# An antibody Fv against a DUF3168 domain-containing protein

The target was a DUF3168 domain-containing protein, and the binder was an antibody Fv.

Target sequence: MEPIMTPTAAIYTFMAGFGIPAYTATSVPDNAEFPYITYELAVDDFWGGEVALVMDIWYRGDSEAEPNAKAREVSKALIGCKCIPCDGGGVILKKGSPFCQSMGDAADGKIKRRHINVTAEFITSF

Starting design: VH: EVQLVESGGGLVKPGGSLKLSCAASGFTISDHFMSWVRQSPEKRLEWVAEVLGGFNLKYYPDTLTGRFTISRDNAKNTLYLEMTSLRSEDTAMYYCASPVNNIEYWGQGTLVTVSA VL: DIVMTQSPSSLAVSVGEKVTMSCRSSQSLFHKDVQQNIFAWFQQKPGQSPKMLIYWASTRASGVPDRFTGSGSGTDFTLTISSVQAEDLAVYYCKQNYKGSTFGGGTKLEIK

Structure prediction before any mutation:
């Protein structure tokens, strides 16, 4: 039996492909070291279509250069779309709008966060 | 081996409610697309609900939105369909289905009869 | 909603004959981003639940004999059985998943 990525594995594989650890927003280890990526999907009870996939890139330091460069990597990966086959169908990732926002953290001024909006569309073959 | 087994069908009066179960074995339901499909006495097939992978994304036809709710219990590896405000046109065999390694598995179905 | 129209509603053939049946959708099912038609064929034998035969319009599901061929694109799709066997007695349904999910009304295949 050939392995086929599940829908959850397809999303993780995309997020983990940027050279830093990726976690779902609810699964960040207590001692996670910067930098890292978090992501989550909005819950949607309506008929299909595009859903929001929120991605955050987390750095800690004084410079904006590294988080900006990583955000540009993500932007490049989403030129046009990113289409990922998975069990029972596929997932299409595109840039959301606005694509990227710089954010700080009230409790830790060295945190450099890039909040990235991605649009996800799940296609099923059933 | 992959198996899906539906249960919870029966006779119910219009306006009533039922909760169907689909017990899954041989795979972890939280990682897969899963759906409910019904077949009328006239043999018409109609998709009635879908949940996508581990993201808890739920989809319904417009005509059924608000009356039917798909849900999962990952600890029991069980898919559910809660049906409310049942009507005679909801009388059907209800199947659950899921792809596993691009093979679509279906259960045997559970019969729901809505009759005065 | 996307309407799926199958023809013929029924047909009868002898073992060994070639069978074609058609399904037309009210809208194109070709998804440009994945370069696939979001379309499937199902077989339902008497007393059984449906079984997927073909997905993405032309890809045979695992375990499906190669006598079953799906073809077509956009709005027009065909299922062909190159040499019908006795066990092919069934109703055949098409289905789209381009926008939601809609089944056709079915084509009943009988064996003489």
């Amino acid at each position: 039996m050939e392995p086929i990525m599940t829908p959850t594995a397809a999303i993780y594989t995309f997020m983990a492909g940027f050279g830093i650890p990726a976690y779902t927003a609810t699964s960040v280890p207590d001692n996670a070291e910067f930098p890292y990526i978090t992501y989550e999907l909005a819950v949607d009870d309506f008929w299909g279509g595009e859903v929001a996939l929120v991605m955050d890139i987390w750095y800690r330091g004084d410079s904006e250069a590294e988080p900006n460069a990583k955000a540009r990597e993500v932007s490049k990966a989403l030129i046009g779309c990113k289409c990922i086959p998975c069990d029972g169908g596929g997932v299409i990732l595109k840039k959301g709008s606005p694509f990227c926002q710089s954010m700080g953290d009230a409790a830790d001024g060295k945190i450099k966060r890039r909040h990235i909006n991605v649009t996800a569309e799940f296609i099923t073959s059933f | 081996e992959v198996q899906l087994v539906e249960s919870g069908g029966g006779l119910v009066k219009p306006g009533g409610s039922l909760k169907l179960s689909c017990a899954a074995s041989g795979f972890t339901i939280s990682d897969h697309f899963m759906s409910w499909v019904r077949q009328s006495p006239e043999k018409r097939l109609e998709w009635v609900a879908e949940v996508l992978g581990g993201f808890n994304l739920k989809y319904y036809p417009d005509t059924l939105t608000g009356r039917f709710t798909i849900s999962r219990d990952n600890a029991k590896n069980t898919l559910y369909l809660e049906m409310t405000s049942l009507r005679s046109e909801d009388t059907a065999m209800y199947y659950c289905a899921s792809p596993v390694n691009n093979i679509e598995y279906w259960g045997q179905g559970t019969l729901v009869t809505v009759s005065a | 909603d996307i309407v799926m129209t199958q023809s013929p509603s029924s047909l009868a053939v002898s073992v060994g004959e070639k069978v074609t049946m058609s399904c037309r959708s009210s809208q194109s099912l070709f998804h440009k981003d994945v370069q696939q038609n979001i379309f499937a064929w199902f077989q339902q034998k008497p007393g059984q639940s449906p079984k997927m035969l073909i997905y993405w319009a032309s890809t045979r599901a695992s375990g499906v004999p190669d006598r079953f061929t799906g073809s077509g694109s956009g709005t027009d799709f065909t299922l062909t059985i190159s040499s019908v066997q006795a066990e092919d007695l069934a109703v055949y349904y098409c289905k789209q998943n381009y926008k939601g999910s809609t089944f056709g009304g079915g084509t009943k295949l009988e064996i003489k």

Binder residues carry H: (heavy chain) or L: (light chain), numbered sequentially along each chain; target residues have no prefix. Every structure and effect on binding described here came from computation, not experiment.

In the starting design, H:F33, H:F55 and H:L57 covered a largely hydrophobic patch around F122. CDR-H3 reached the D87–G88 loop, H:Y59 lay against F46 and W47, and L:D33 formed a salt bridge with K94. Both chains met the C-terminal F126. Each trial edited the best design so far, called the reference.

## Trial 1: L:K95L

L:K95, in CDR-L3, packed against F126 and hydrogen-bonded to its backbone. Relative to the reference, L:K95L barely altered the predicted association and was not kept. Leucine lost the hydrogen bond but retained the packing, suggesting that nonpolar contact sufficed here.

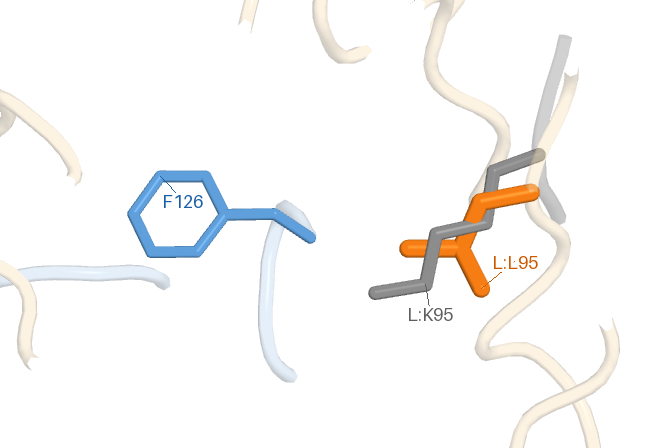
L:K95L beside F126, with the old side chain gray, the new one orange and target residues blue. Throughout, dashed lines are the polar contacts of just the one model drawn; the text follows the consensus of the predictions, so the two can differ.

## Trial 2: H:L57A and H:E104S

H:L57, in CDR-H2, touched V43, V51 and F122, while H:E104, in CDR-H3, touched F126. The model expected binding to hold, and neither edit was kept. Alanine only grazed V51, and serine still met F126. The contacts did not explain why the lost packing cost so little.

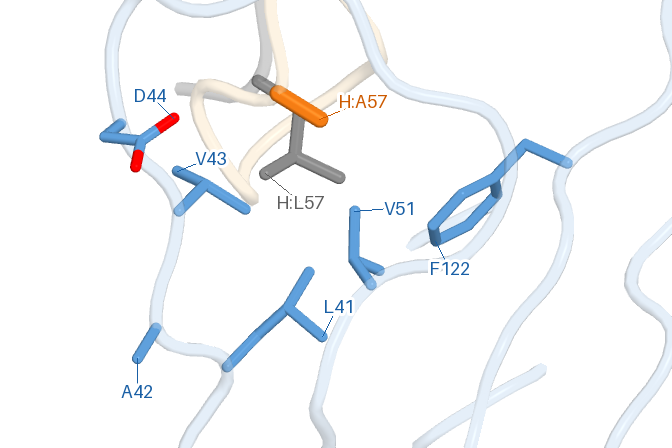
H:L57A with L41, V43, V51 and F122.

## Trial 3: H:D31E

H:D31, in CDR-H1, rested on T6. The H:D31E variant was predicted to associate about as readily as the reference, which stayed. Glutamate also rested on T6, so a longer side chain with the same charge apparently offered nothing new.

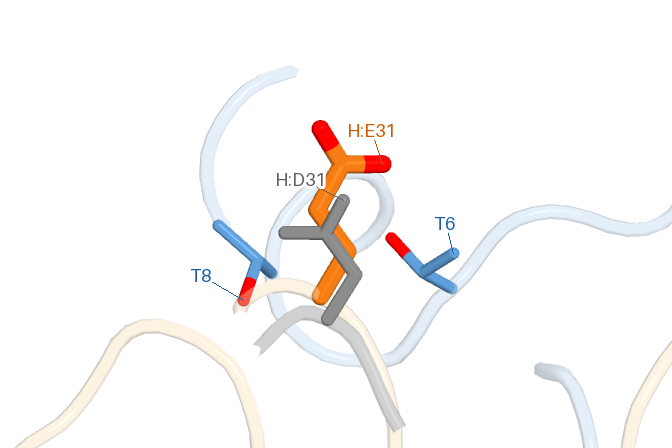
H:D31E near T6 and T8.

## Trial 4: H:P99S

H:P99, in CDR-H3, packed against G88 and F126. Introducing serine gave tighter predicted binding, and this became the reference. H:S99 hydrogen-bonded to D87, while H:H32 gained contact with T6 and H:L52 with T8. A hydroxyl suits an aspartate, but the benefit may instead have come from how the surrounding loops settled.

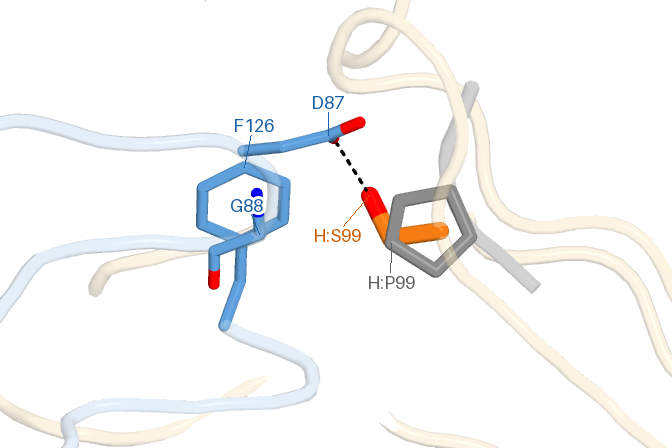
H:P99S with D87, G88 and F126.

## Trial 5: L:S101T

L:S101, in CDR-L3, only brushed the target's W47. With L:S101T introduced, modelled binding was essentially unchanged, and serine stayed. Threonine merely brushed F126 instead, so its extra methyl group probably found little to pack against.

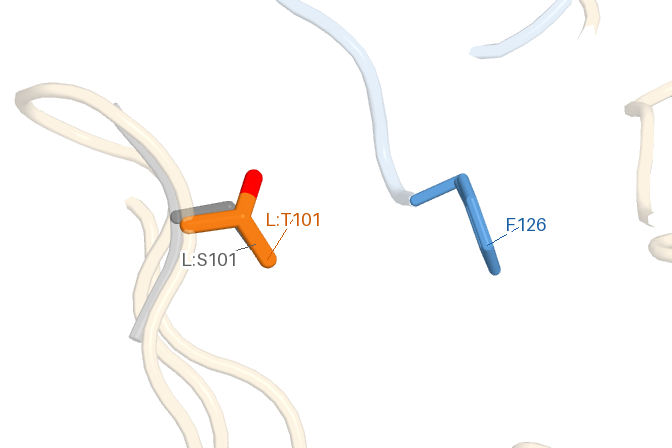
L:S101T near F126.

## Trial 6: H:E50T and L:G100D

H:E50, in CDR-H2, scarcely reached T124, and L:G100, in CDR-L3, scarcely reached W47. With both edits in place, the binder was predicted to outbind the reference, and both were carried forward.

H:T50 packed against W47, as did L:N97 and L:S101. L:D100 hydrogen-bonded to the W47 backbone, partly through its own backbone. Enclosing the tryptophan while satisfying its main chain plausibly helped, although neither edit could be credited alone.

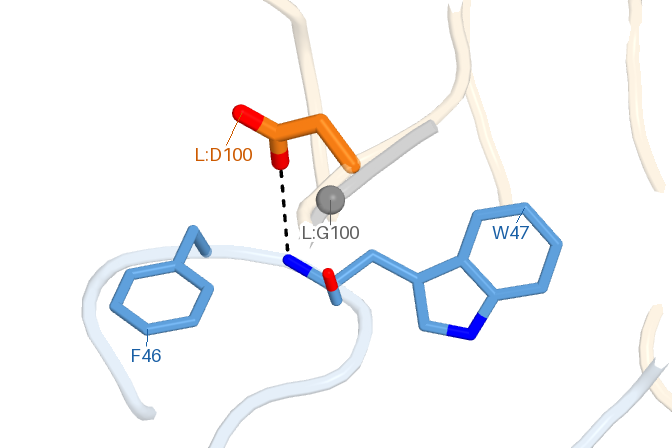
L:G100D with F46 and W47.

## Trial 7: L:I38S

L:I38, in CDR-L1, packed against I123 on the target's last strand. L:I38S weakened the computed association and was dropped. Serine hardly reached I123, and H:T50 and L:N97 lost their packing on W47. A small polar side chain was probably a poor partner for the target's isoleucine.

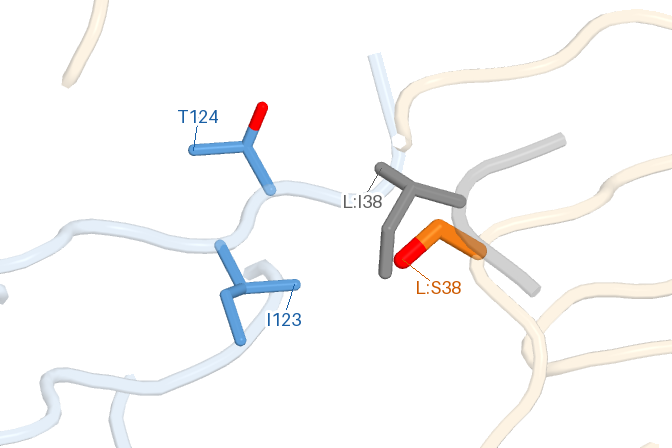
L:I38S beside I123 and T124.

## Trial 8: H:K58I and H:E104Q

H:K58, in CDR-H2, had no consistent target contact in the reference, while H:E104 packed against F126. For this pair, the model expected binding to rise, and both edits joined the reference.

Isoleucine only grazed V43, glutamine still met F126, and H:L57 regained contact with V51. Removing a negative charge near the target's C-terminus may have helped, as may a repositioned CDR-H2, but the trial could not separate these effects.

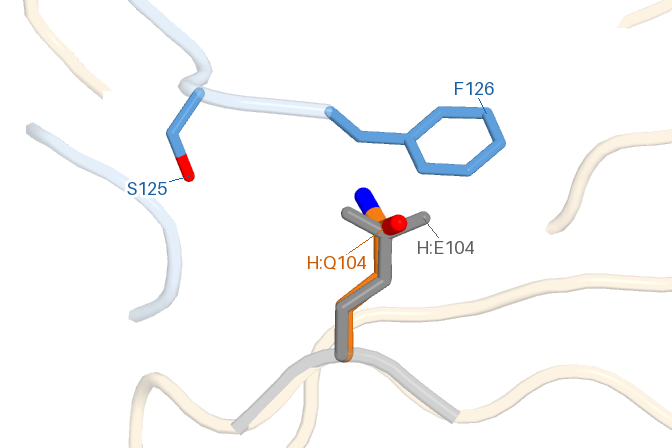
H:E104Q near S125 and F126.

## Trial 9: H:F33Y

H:F33, in CDR-H1, packed against P7, W47 and F122. The tyrosine variant was predicted to associate less readily, so phenylalanine stayed. H:Y33 kept P7 but lost both aromatic partners. Its hydroxyl probably fitted poorly in this nonpolar space and displaced the ring.

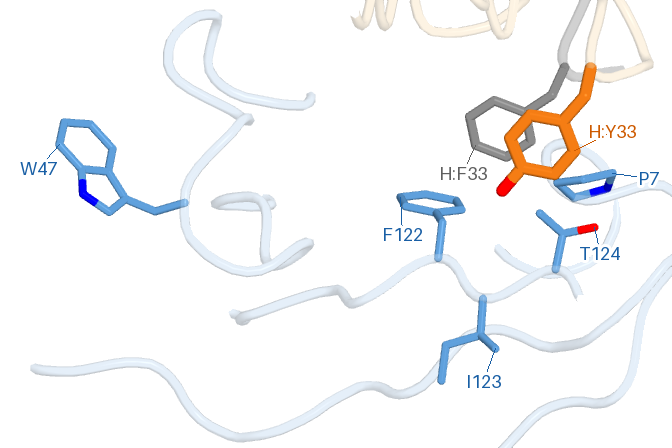
H:F33Y with P7, W47, F122 and T124.

## Trial 10: H:S99G

H:S99 hydrogen-bonded to D87. Introducing glycine left predicted binding steady, and the reference was retained. Glycine made only glancing contact with D87 and F126, while L:M52 and L:Y55 gained packing on F126. The serine's hydrogen bond therefore seemed dispensable.

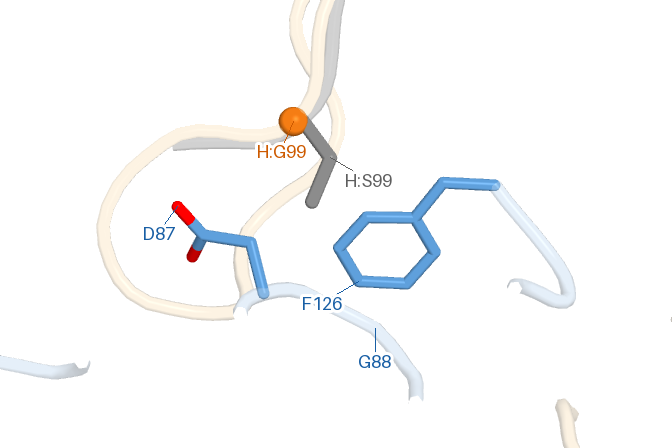
H:S99G with D87, G88 and F126.

## Trial 11: H:F33Y and H:F55Y

H:F33 touched P7, W47 and F122, while H:F55, in CDR-H2, lay against T8 and I11 on a helix and Y39 and L41 on a strand. When both became tyrosine, modelled binding was greatly weakened, and the pair was discarded.

H:Y33 again lost W47 and F122. H:Y55 hydrogen-bonded to the T8 backbone and exchanged Y39 for F122. The drop exceeded that for H:F33Y alone, suggesting that the second hydroxyl added a cost despite its hydrogen bond, at least in this combination.

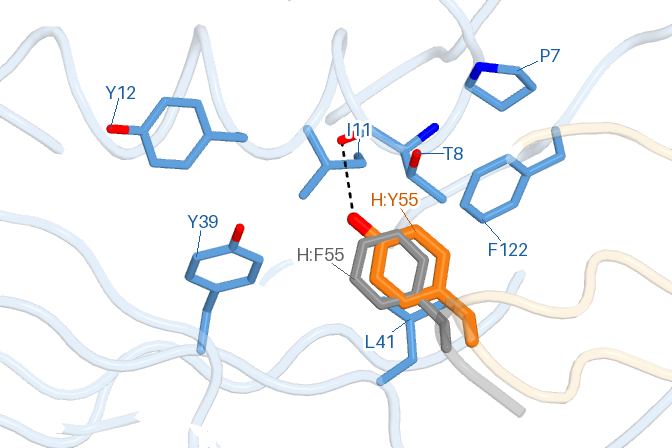
H:F55Y with T8, I11, Y39, L41 and F122.

## Trial 12: L:Y55R and L:N97G

The framework residue L:Y55 packed against S125, and L:N97, in CDR-L3, against W47. With both edits in place, the binder was expected to underperform the reference, and neither was kept. Arginine barely reached S125 and glycine only skimmed T124, while H:W47 and H:T50 also lost the target's W47. Uncovering that tryptophan was a plausible cause, though neither edit was isolated.

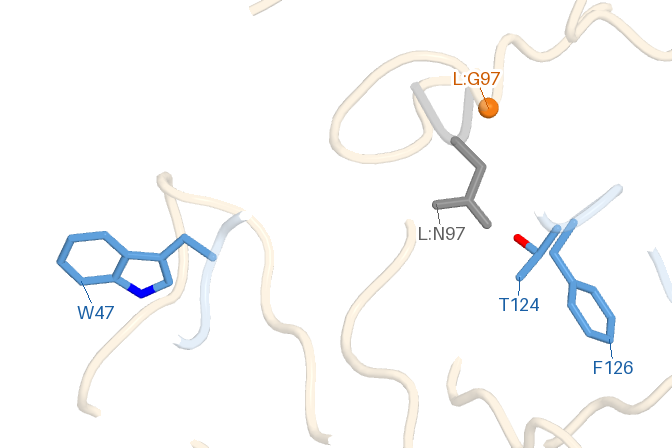
L:N97G with W47, T124 and F126.

## Trial 13: H:L57I and H:Q104V

H:L57 packed against L41, V43, V51 and F122, and H:Q104 against F126. Relative to the reference, the pair weakened the predicted association and was set aside.

Valine still met F126, but isoleucine lost V43 and V51. Because alanine had been tolerated at H:57 in an earlier pair, lost packing alone was an unconvincing explanation. Both new side chains branch close to the backbone, and either might have shifted its loop.

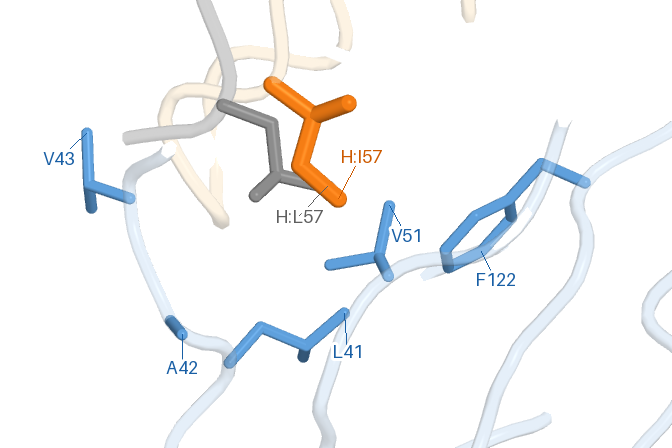
H:L57I with L41, V43, V51 and F122.

## Trial 14: H:S99P and L:Y55R

H:S99 hydrogen-bonded to D87, and L:Y55 rested on S125. The model expected binding to hold with these edits, so the reference stayed. Proline returned to G88 and F126, and arginine also packed against F126.

Serine's earlier advantage thus seemed to depend on context. The result also hinted that L:N97G drove the loss in trial 12, although the two edits here could have offset each other.

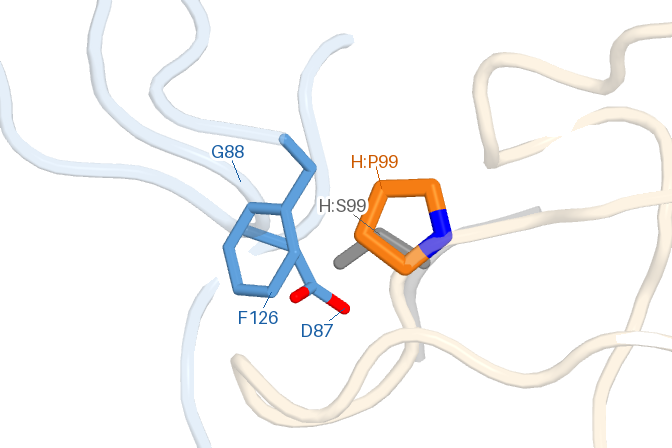
H:S99P with D87, G88 and F126.

## Trial 15: H:S35T and L:Y55W

H:S35, in CDR-H1, touched F126, and L:Y55 touched S125. This variant was predicted to associate about as readily as the reference and was not kept. Threonine had no lasting target contact, but H:S99 picked up F126, perhaps compensating. Tryptophan still rested on S125, apparently gaining little from its larger ring.

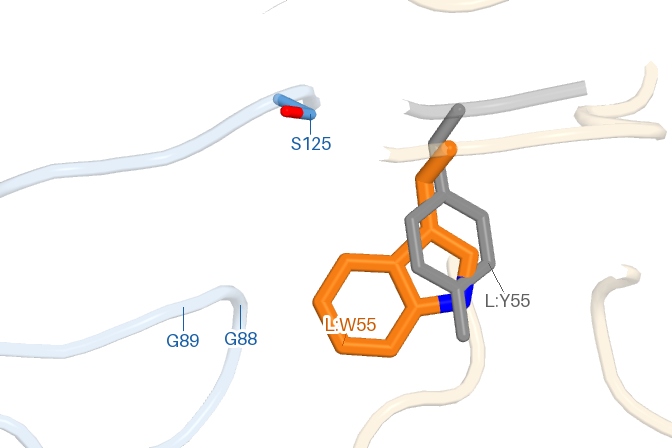
L:Y55W near G88, G89 and S125.

## The final design

The overall best design came from trial 8 and carried H:E50T, H:K58I, H:P99S, H:E104Q and L:G100D. Its predicted binding was far better than the start's, and its interface was modelled with confidence.

Final design: VH: EVQLVESGGGLVKPGGSLKLSCAASGFTISDHFMSWVRQSPEKRLEWVATVLGGFNLIYYPDTLTGRFTISRDNAKNTLYLEMTSLRSEDTAMYYCASSVNNIQYWGQGTLVTVSA VL: DIVMTQSPSSLAVSVGEKVTMSCRSSQSLFHKDVQQNIFAWFQQKPGQSPKMLIYWASTRASGVPDRFTGSGSGTDFTLTISSVQAEDLAVYYCKQNYKDSTFGGGTKLEIK

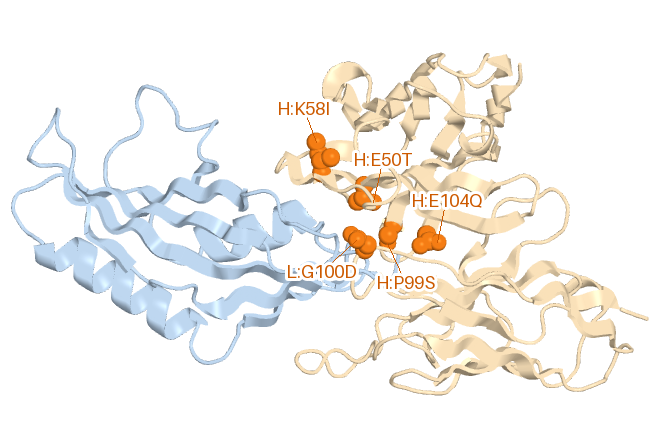
The whole final complex, with the target pale blue, the binder pale orange and side chains that differ from the start as orange spheres.

## What this target wants from a binder

The predictions favored nonpolar coverage of the patch around P7, I11, L41 and F122, with phenylalanine at H:33 and probably H:55. They also favored hydrophobic bulk at L:38, against I123. The target's W47 was best enclosed by H:T50, L:N97 and their neighbors, with L:D100 hydrogen-bonding to its backbone.

F126 sat between the chains, with the neutral H:Q104 beside it, a residue favored together with H:I58. Polar contacts from H:H32, H:N101 and H:N102 to D87, and from L:D33 to K94, were present in both the starting and final designs but were never tested directly. H:31, H:99, L:95 and L:101 tolerated some change.

The predictions argued against tyrosine at H:33, especially alongside tyrosine at H:55, and against serine at L:38. They also disfavored pairing L:N97G with L:Y55R, or H:L57I with H:Q104V.